# Mutational analysis of a nanobody designed against an antitoxin domain protein

The target is a bacterial antitoxin Xre/MbcA/ParS-like toxin-binding domain-containing protein.

Target sequence: MPKQSLGTSKKMPLENFYEGDQAFIEYSENFIEFWETFKDKVQLLELLGHDLVIARPIAYHLGENYADWLNSSVPALDNATPLDCLKTADGIKRLKTCLRRLPC

Starting nanobody, numbered sequentially: QVQLQESGGGLVQPGGSLRLSCAASGSIFNIKASGWYRQTPGNQRELVATILGGGKIVYADSLKGRFTISRENAENTVYLQMNSLKPEDTAIYYCKYRIRRKNTKTVAYWGQGTQVTVSS

The two are predicted to dock like this:
């Protein structure tokens, strides 16, 4: 049975809820001091195309599990991997929105 | 604009304790982090402990358990309780406040440093 929309389950794509680059930069700044203690800075930055702004919350939330998570099917990403999300502009917005929704 | 007053350093025997304090004055809004770094000659300044704006605490891994950071919000003062001090804790200790200014990146303010010396 296909599910029907209008008060039912089909969700807007997560990237539609992206709050903008400035908001994400401000969010990322919350993790500066944690980042200073993170051991795998070089390895994580290489995986993320040297994007420090997205690297900080990934390091904070995932810790030593970052590599596994980046390669895992993530339900909040419609079961895409975070690395696959990095391949497109909408995927990047989707991943950033996912991170922003993680509990601090 | 923002001034930091550090106190509490000095000479102490191994196994002893010290409590550092750092009071911030001036235009203090939107504190994103307040904490302590230390530096030995010939080395880079390293994080000791900090309290993030939401209250979460980050310690350098090697120092967890011996040092405790706390903050007195009404007076914008951050404290570092240092117990079971070892000679390798000898360093200049600097407080740092990182404060968000409207529509800009955060700005870091540093204290002038206070010497902690642990020797027998």

All structures and changes in binding described here are computational predictions, untested by experiment.

## Trial 1. A33L/R100K

A33L/R100K scores far below the starting design, which remains the incumbent. Binder Ala33 in CDR1 lies against target Glu33, while Arg100 in CDR3 forms salt bridges with target Glu26 and Glu29. The variant cannot be placed reliably, so its contacts are unknown. Leucine may crowd the target helix, or lysine may fail to span both carboxylates.

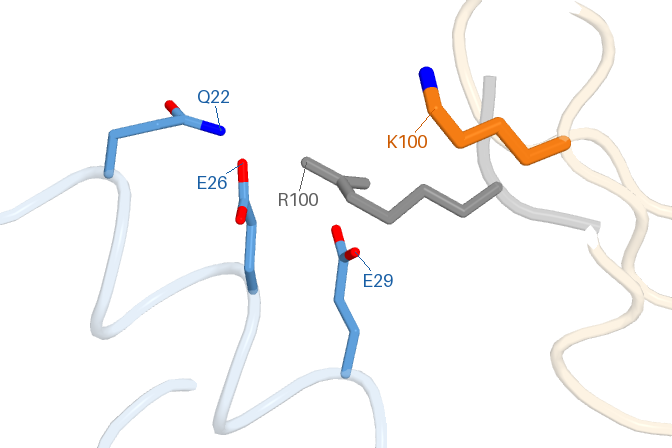
R100K overlaid on the earlier pose near target Gln22, Glu26 and Glu29, with the old side chain gray, the new orange and target residues blue. Here and below, any dashes link polar atoms that lie close in one sampled model; the text goes by what most predictions agree on, which may be fewer bonds.

## Trial 2. R98Y/T106I

Predicted affinity is much lower with the CDR3 pair R98Y/T106I. The incumbent's Arg98 hydrogen-bonds to the target backbone at Glu29, rests on Ile32 and pairs with Glu33, whereas its Thr106 only grazes Glu29. No dependable pose emerges, but neutral tyrosine cannot replace the salt bridge, making position 98 the likelier cause.

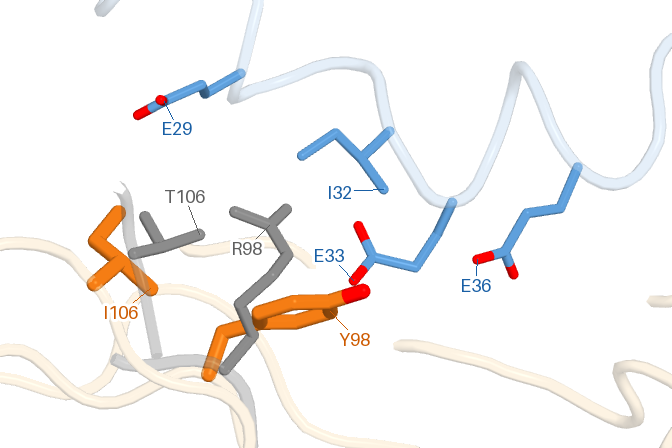
R98Y/T106I overlaid on the earlier pose, with target Glu29, Ile32, Glu33 and Glu36.

## Trial 3. Y59K/K96N

With Y59K/K96N, the modelled interaction gets much weaker and the pose becomes uncertain. Binder Tyr59 in CDR2 scarcely reaches target Thr37, but Lys96 in CDR3 forms a salt bridge with target Glu33. Losing that charge could be responsible, as could losing an aromatic ring that may support CDR2.

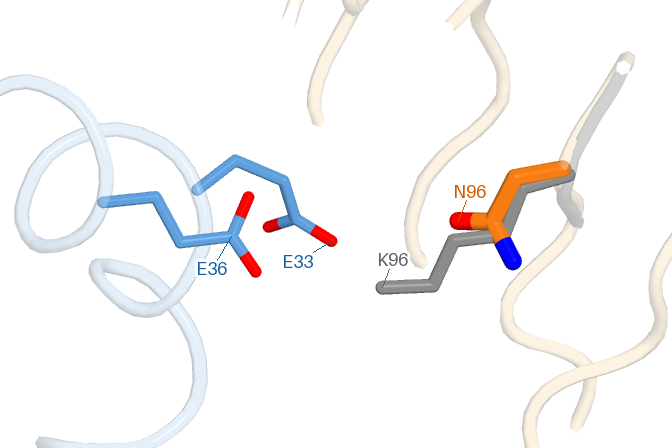
K96N overlaid on the earlier pose, beside target Glu33 and Glu36.

## Trial 4. T50H/T106R

T50H/T106R scores far below the incumbent and yields no trustworthy complex. Binder Thr50 in CDR2 sits against target Glu33, where a histidine ring may not fit. Arginine at 106 might seem suited to nearby target Glu29, yet added positive charge is not enough in this pairing.

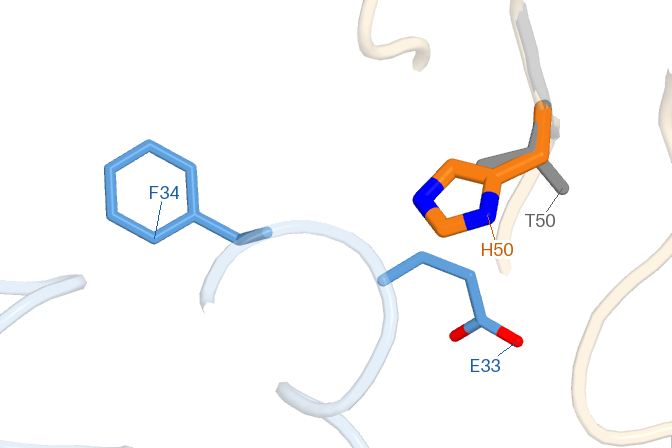
T50H overlaid on the earlier pose, beside target Glu33 and Phe34.

## Trial 5. V58L/R98K

V58L/R98K sharply lowers predicted affinity, leaving the binding geometry unresolved. Binder Val58 in CDR2 contacts target Phe34, and the longer leucine may disturb that fit. Lysine at 98 retains the charge but lacks the flat guanidinium group that can donate hydrogen bonds in several directions. Either conservative mutation could account for the loss.

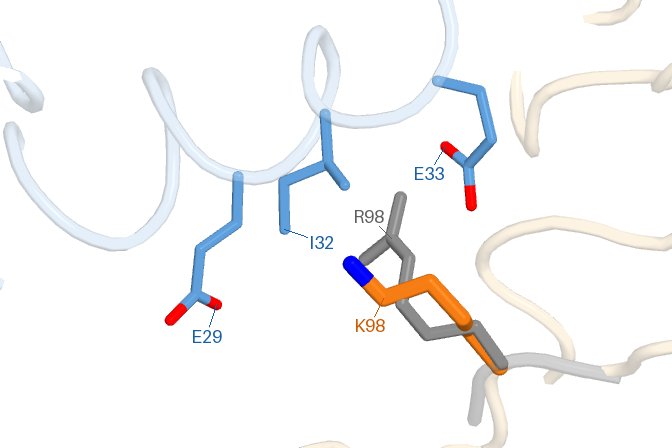
R98K overlaid on the earlier pose, with target Glu29, Ile32 and Glu33.

## Trial 6. R98V/T106I

The modelled interaction is far weaker for R98V/T106I, which has no reliable pose. Valine is short and nonpolar, so it cannot reproduce the polar bonds from binder Arg98 to target Glu29 and Glu33. Alongside T106I, neither a small aliphatic residue nor a large aromatic one substitutes for arginine.

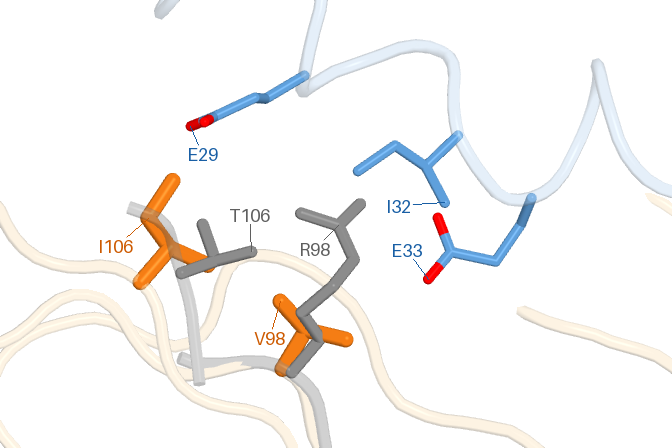
R98V/T106I overlaid on the earlier pose, with target Glu29, Ile32 and Glu33.

## Trial 7. R98Y/T106V

R98Y/T106V scores far below the incumbent, and its placement is doubtful. Valine preserves threonine's shape near target Glu29, so the extra bulk of isoleucine is unlikely to explain trial 2 alone. Loss of binder Arg98 is the simpler reading, although both variants also lose the hydroxyl at 106.

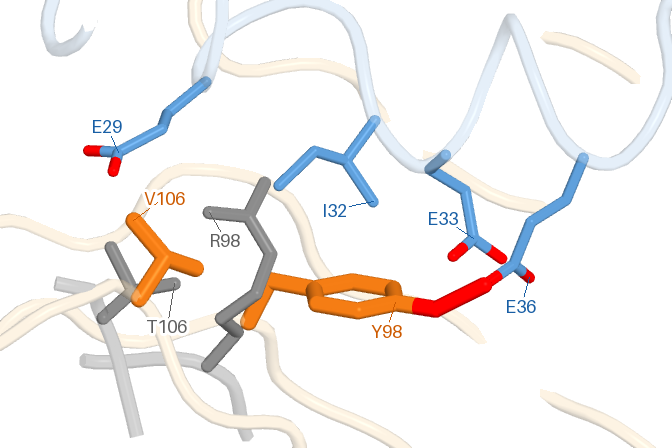
R98Y/T106V with target Glu29, Ile32, Glu33 and Glu36.

## Trial 8. Y59F/R98N

For Y59F/R98N, predicted affinity is much lower and no pose is secure. Phenylalanine keeps the binder's ring near target Thr37, removing only a hydroxyl. Asparagine at 98 can form hydrogen bonds, but it is uncharged and probably too short to link the target's Glu29 backbone with Glu33.

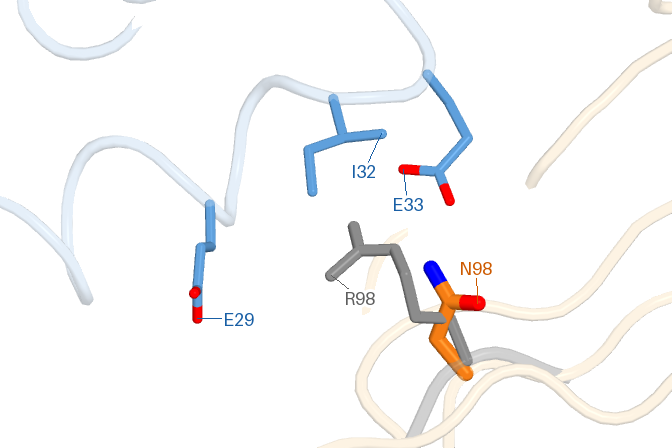
R98N overlaid on the earlier pose, with target Glu29, Ile32 and Glu33.

## Trial 9. R100K/T106K

R100K/T106K makes the modelled interaction far weaker, with no settled orientation. CDR3 gains positive charge overall but gives up the arginine that bridges target Glu26 and Glu29. Together with trial 1, this suggests that the geometry of the charged group matters, though neither trial isolates R100K.

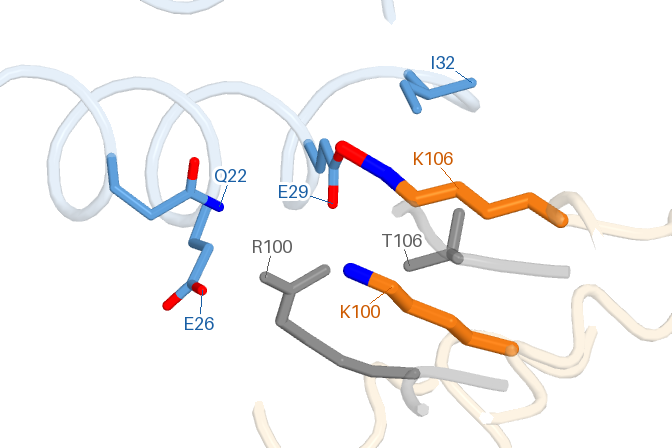
R100K/T106K with target Gln22, Glu26, Glu29 and Ile32.

## Trial 10. I57K/K105S

I57K/K105S scores above the starting design and becomes the incumbent. Binder position 57 in CDR2 has no persistent target contact as either isoleucine or lysine. Position 105 in CDR3 only brushes target Glu29, both before and after. The contacts do not explain the gain, and both mutations are carried forward.

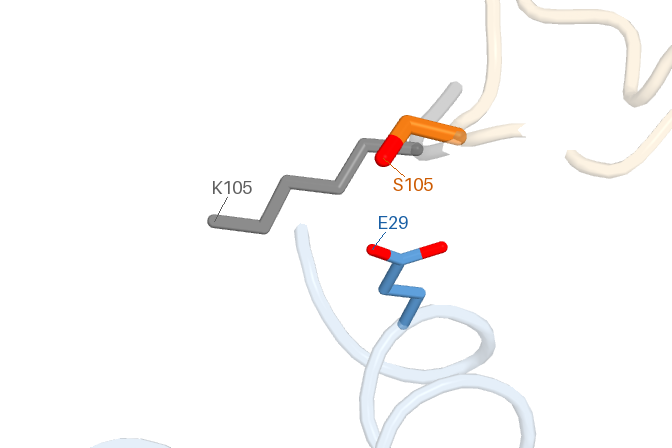
K105S beside target Glu29.

## Trial 11. K56M/R98F

Against the new incumbent, K56M/R98F has much lower predicted affinity and cannot be positioned with confidence. Binder Lys56 in CDR2 leans on target Tyr60, a contact methionine might preserve. Phenylalanine at 98 could cover target Ile32 but offers none of arginine's polar bonds. The pair also removes two positive charges facing an acidic target.

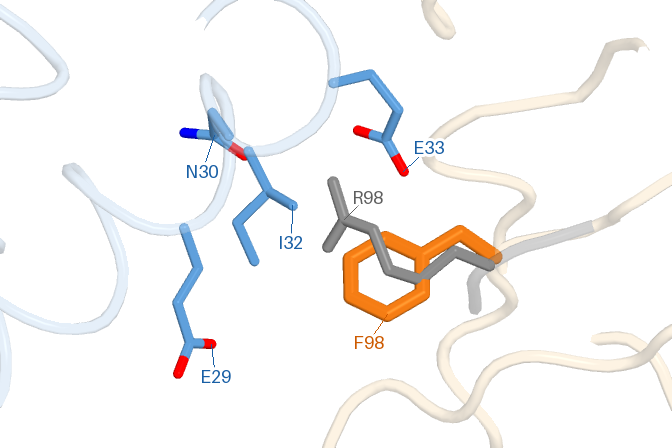
R98F overlaid on the earlier pose, with target Glu29, Asn30, Ile32 and Glu33.

## Trial 12. S34T/T106S

S34T/T106S scores below the incumbent. Binder position 34 in CDR1 makes no lasting contact in either form, while Ser106 skims target Asn30 as well as Glu29. The nanobody shifts, bringing its Lys32 against target Asn30 and its Leu52 against Glu33 and Phe34. In exchange, binder Thr50, Lys56 and Val58 lose their packing with Glu33, Tyr60 and Phe34, respectively, which may outweigh the gains.

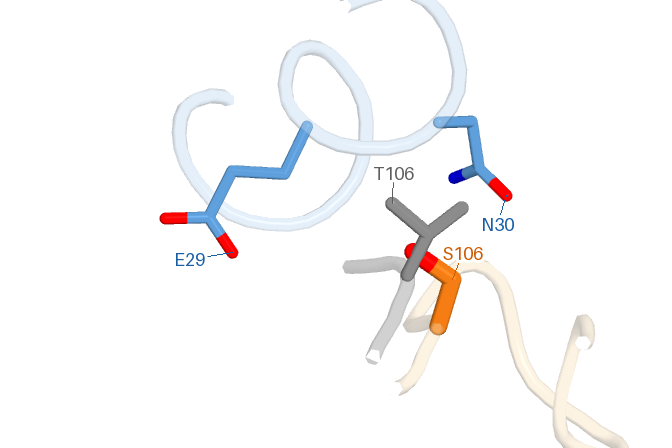
T106S near target Glu29 and Asn30, with the old binder overlaid on the new pose.

## Trial 13. K56P/R98K

The modelled interaction gets much weaker with K56P/R98K, and the complex is poorly defined. Proline removes the long side chain that meets target Tyr60 and may distort CDR2. R98K has now accompanied a large loss with two different partners, suggesting that charge alone is insufficient at 98.

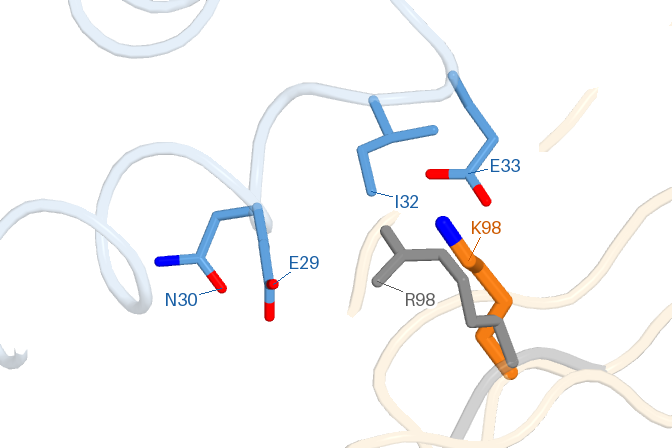
R98K overlaid on the earlier pose, with target Glu29, Asn30, Ile32 and Glu33.

## Trial 14. L52I/T106S

L52I/T106S leaves predicted affinity essentially unchanged, and the incumbent stays. In CDR2, Leu52 only grazes target Asn30, Glu33 and Tyr60, whereas Ile52 settles against Glu33 and Phe34. The pose moves, with binder Lys32 gaining packing against Asn30, and Arg98 against Asn30 and Glu33. Binder Thr50, Lys56 and Val58 lose the same contacts as in trial 12. The shared T106S may therefore drive the shift, with Ile52 perhaps offsetting its cost.

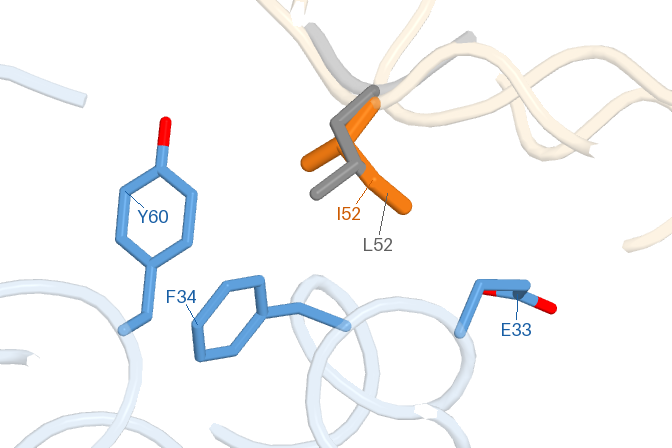
L52I near target Glu33, Phe34 and Tyr60, with the old binder overlaid on the new pose.

## Trial 15. L52I/G53I

L52I/G53I scores far above the incumbent and replaces it. Binder Ile52 fits against target Glu33 and Tyr60, which leucine hardly reached. Next to it in CDR2, Gly53 had no stable contact, but Ile53 engages target Asn30, Phe31 and Cys104. Burying this partly hydrophobic patch plausibly outweighs two losses: the packing of framework Tyr37 against target Glu36, and the salt bridge from binder Lys96 to Glu33. The gain belongs to the pair, since G53I is not tested alone.

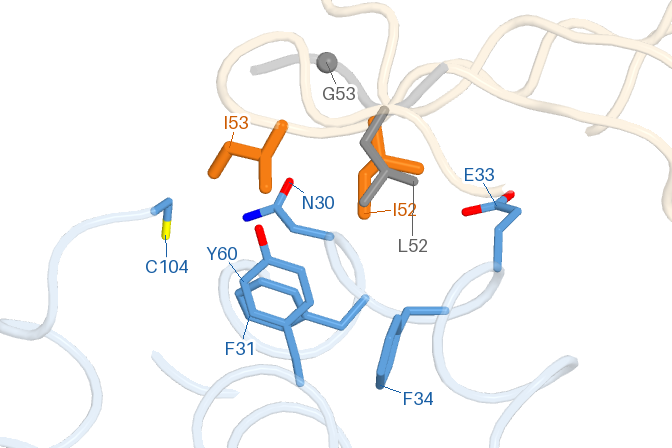
L52I/G53I with target Asn30, Phe31, Glu33, Phe34, Tyr60 and Cys104.

## Trial 16. I52L/T104I

Predicted affinity is far lower with I52L/T104I, so neither mutation is kept. The restored binder Leu52 makes only glancing contact with target Asn30, Glu33, Phe34 and Tyr60, and CDR3 position 104 has no consistent contact before or after. Binder Ile53 loses its packing with target Phe31 and Cys104, and the returning Lys96 salt bridge does not compensate. A β-branched residue at 52 may thus help position its neighbour, although an indirect effect of T104I cannot be excluded.

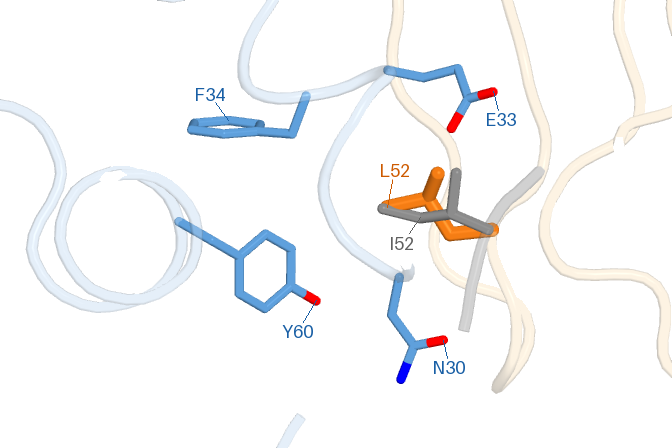
I52L with target Asn30, Glu33, Phe34 and Tyr60.

## The final design and the target's preferences

The best design comes from trial 15, carries L52I/G53I/I57K/K105S and scores far above the start, with a confidently modelled interface.

Final sequence: QVQLQESGGGLVQPGGSLRLSCAASGSIFNIKASGWYRQTPGNQRELVATIIIGGKKVYADSLKGRFTISRENAENTVYLQMNSLKPEDTAIYYCKYRIRRKNTSTVAYWGQGTQVTVSS

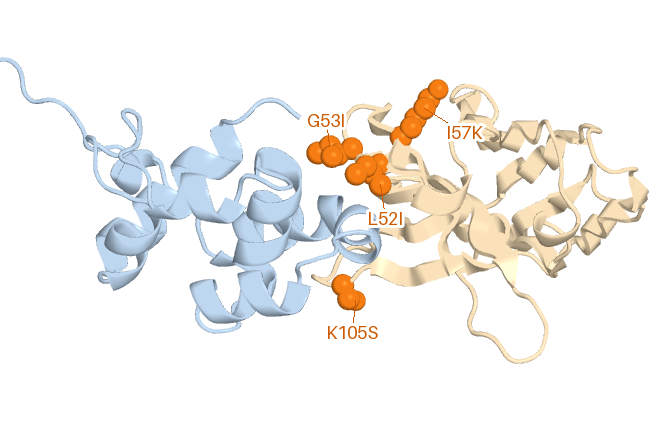
The final complex, with the target pale blue, the binder pale orange and the side chains that differ from the start as orange spheres.

The predictions favor arginines at binder positions 98 and 100, facing the target's acidic helix. In the final model, Arg98 engages the Glu29 backbone, Ile32 and Glu33, while Arg100 lies against Glu26 and forms a salt bridge with Glu29. Every variant replacing either arginine, even with lysine, scores far lower, though each also carries a second mutation.

In CDR2, the predictions favor isoleucines at 52 and 53 together, the first against target Glu33 and Tyr60 and the second against Asn30, Phe31 and Cys104. Around them, the binder retains the small Ala33 and Thr50 against Glu33, Lys56 against Tyr60, and Val58 against Phe34 and Thr37. Polar contacts complete the interface: binder Lys32 and Tyr37 hydrogen-bond to target Asn30 and Glu36, respectively, and framework Asp61 pairs with target Lys39. Binder Lys57 and Ser105 are favored as a pair, for no evident structural reason.

Within the limits of paired mutations, the models argue against enlarging binder positions 33 or 50, placing leucine at 52 beside Ile53, or replacing Thr106. They favor keeping the arginine contacts and extending close hydrophobic packing over simply adding positive charge.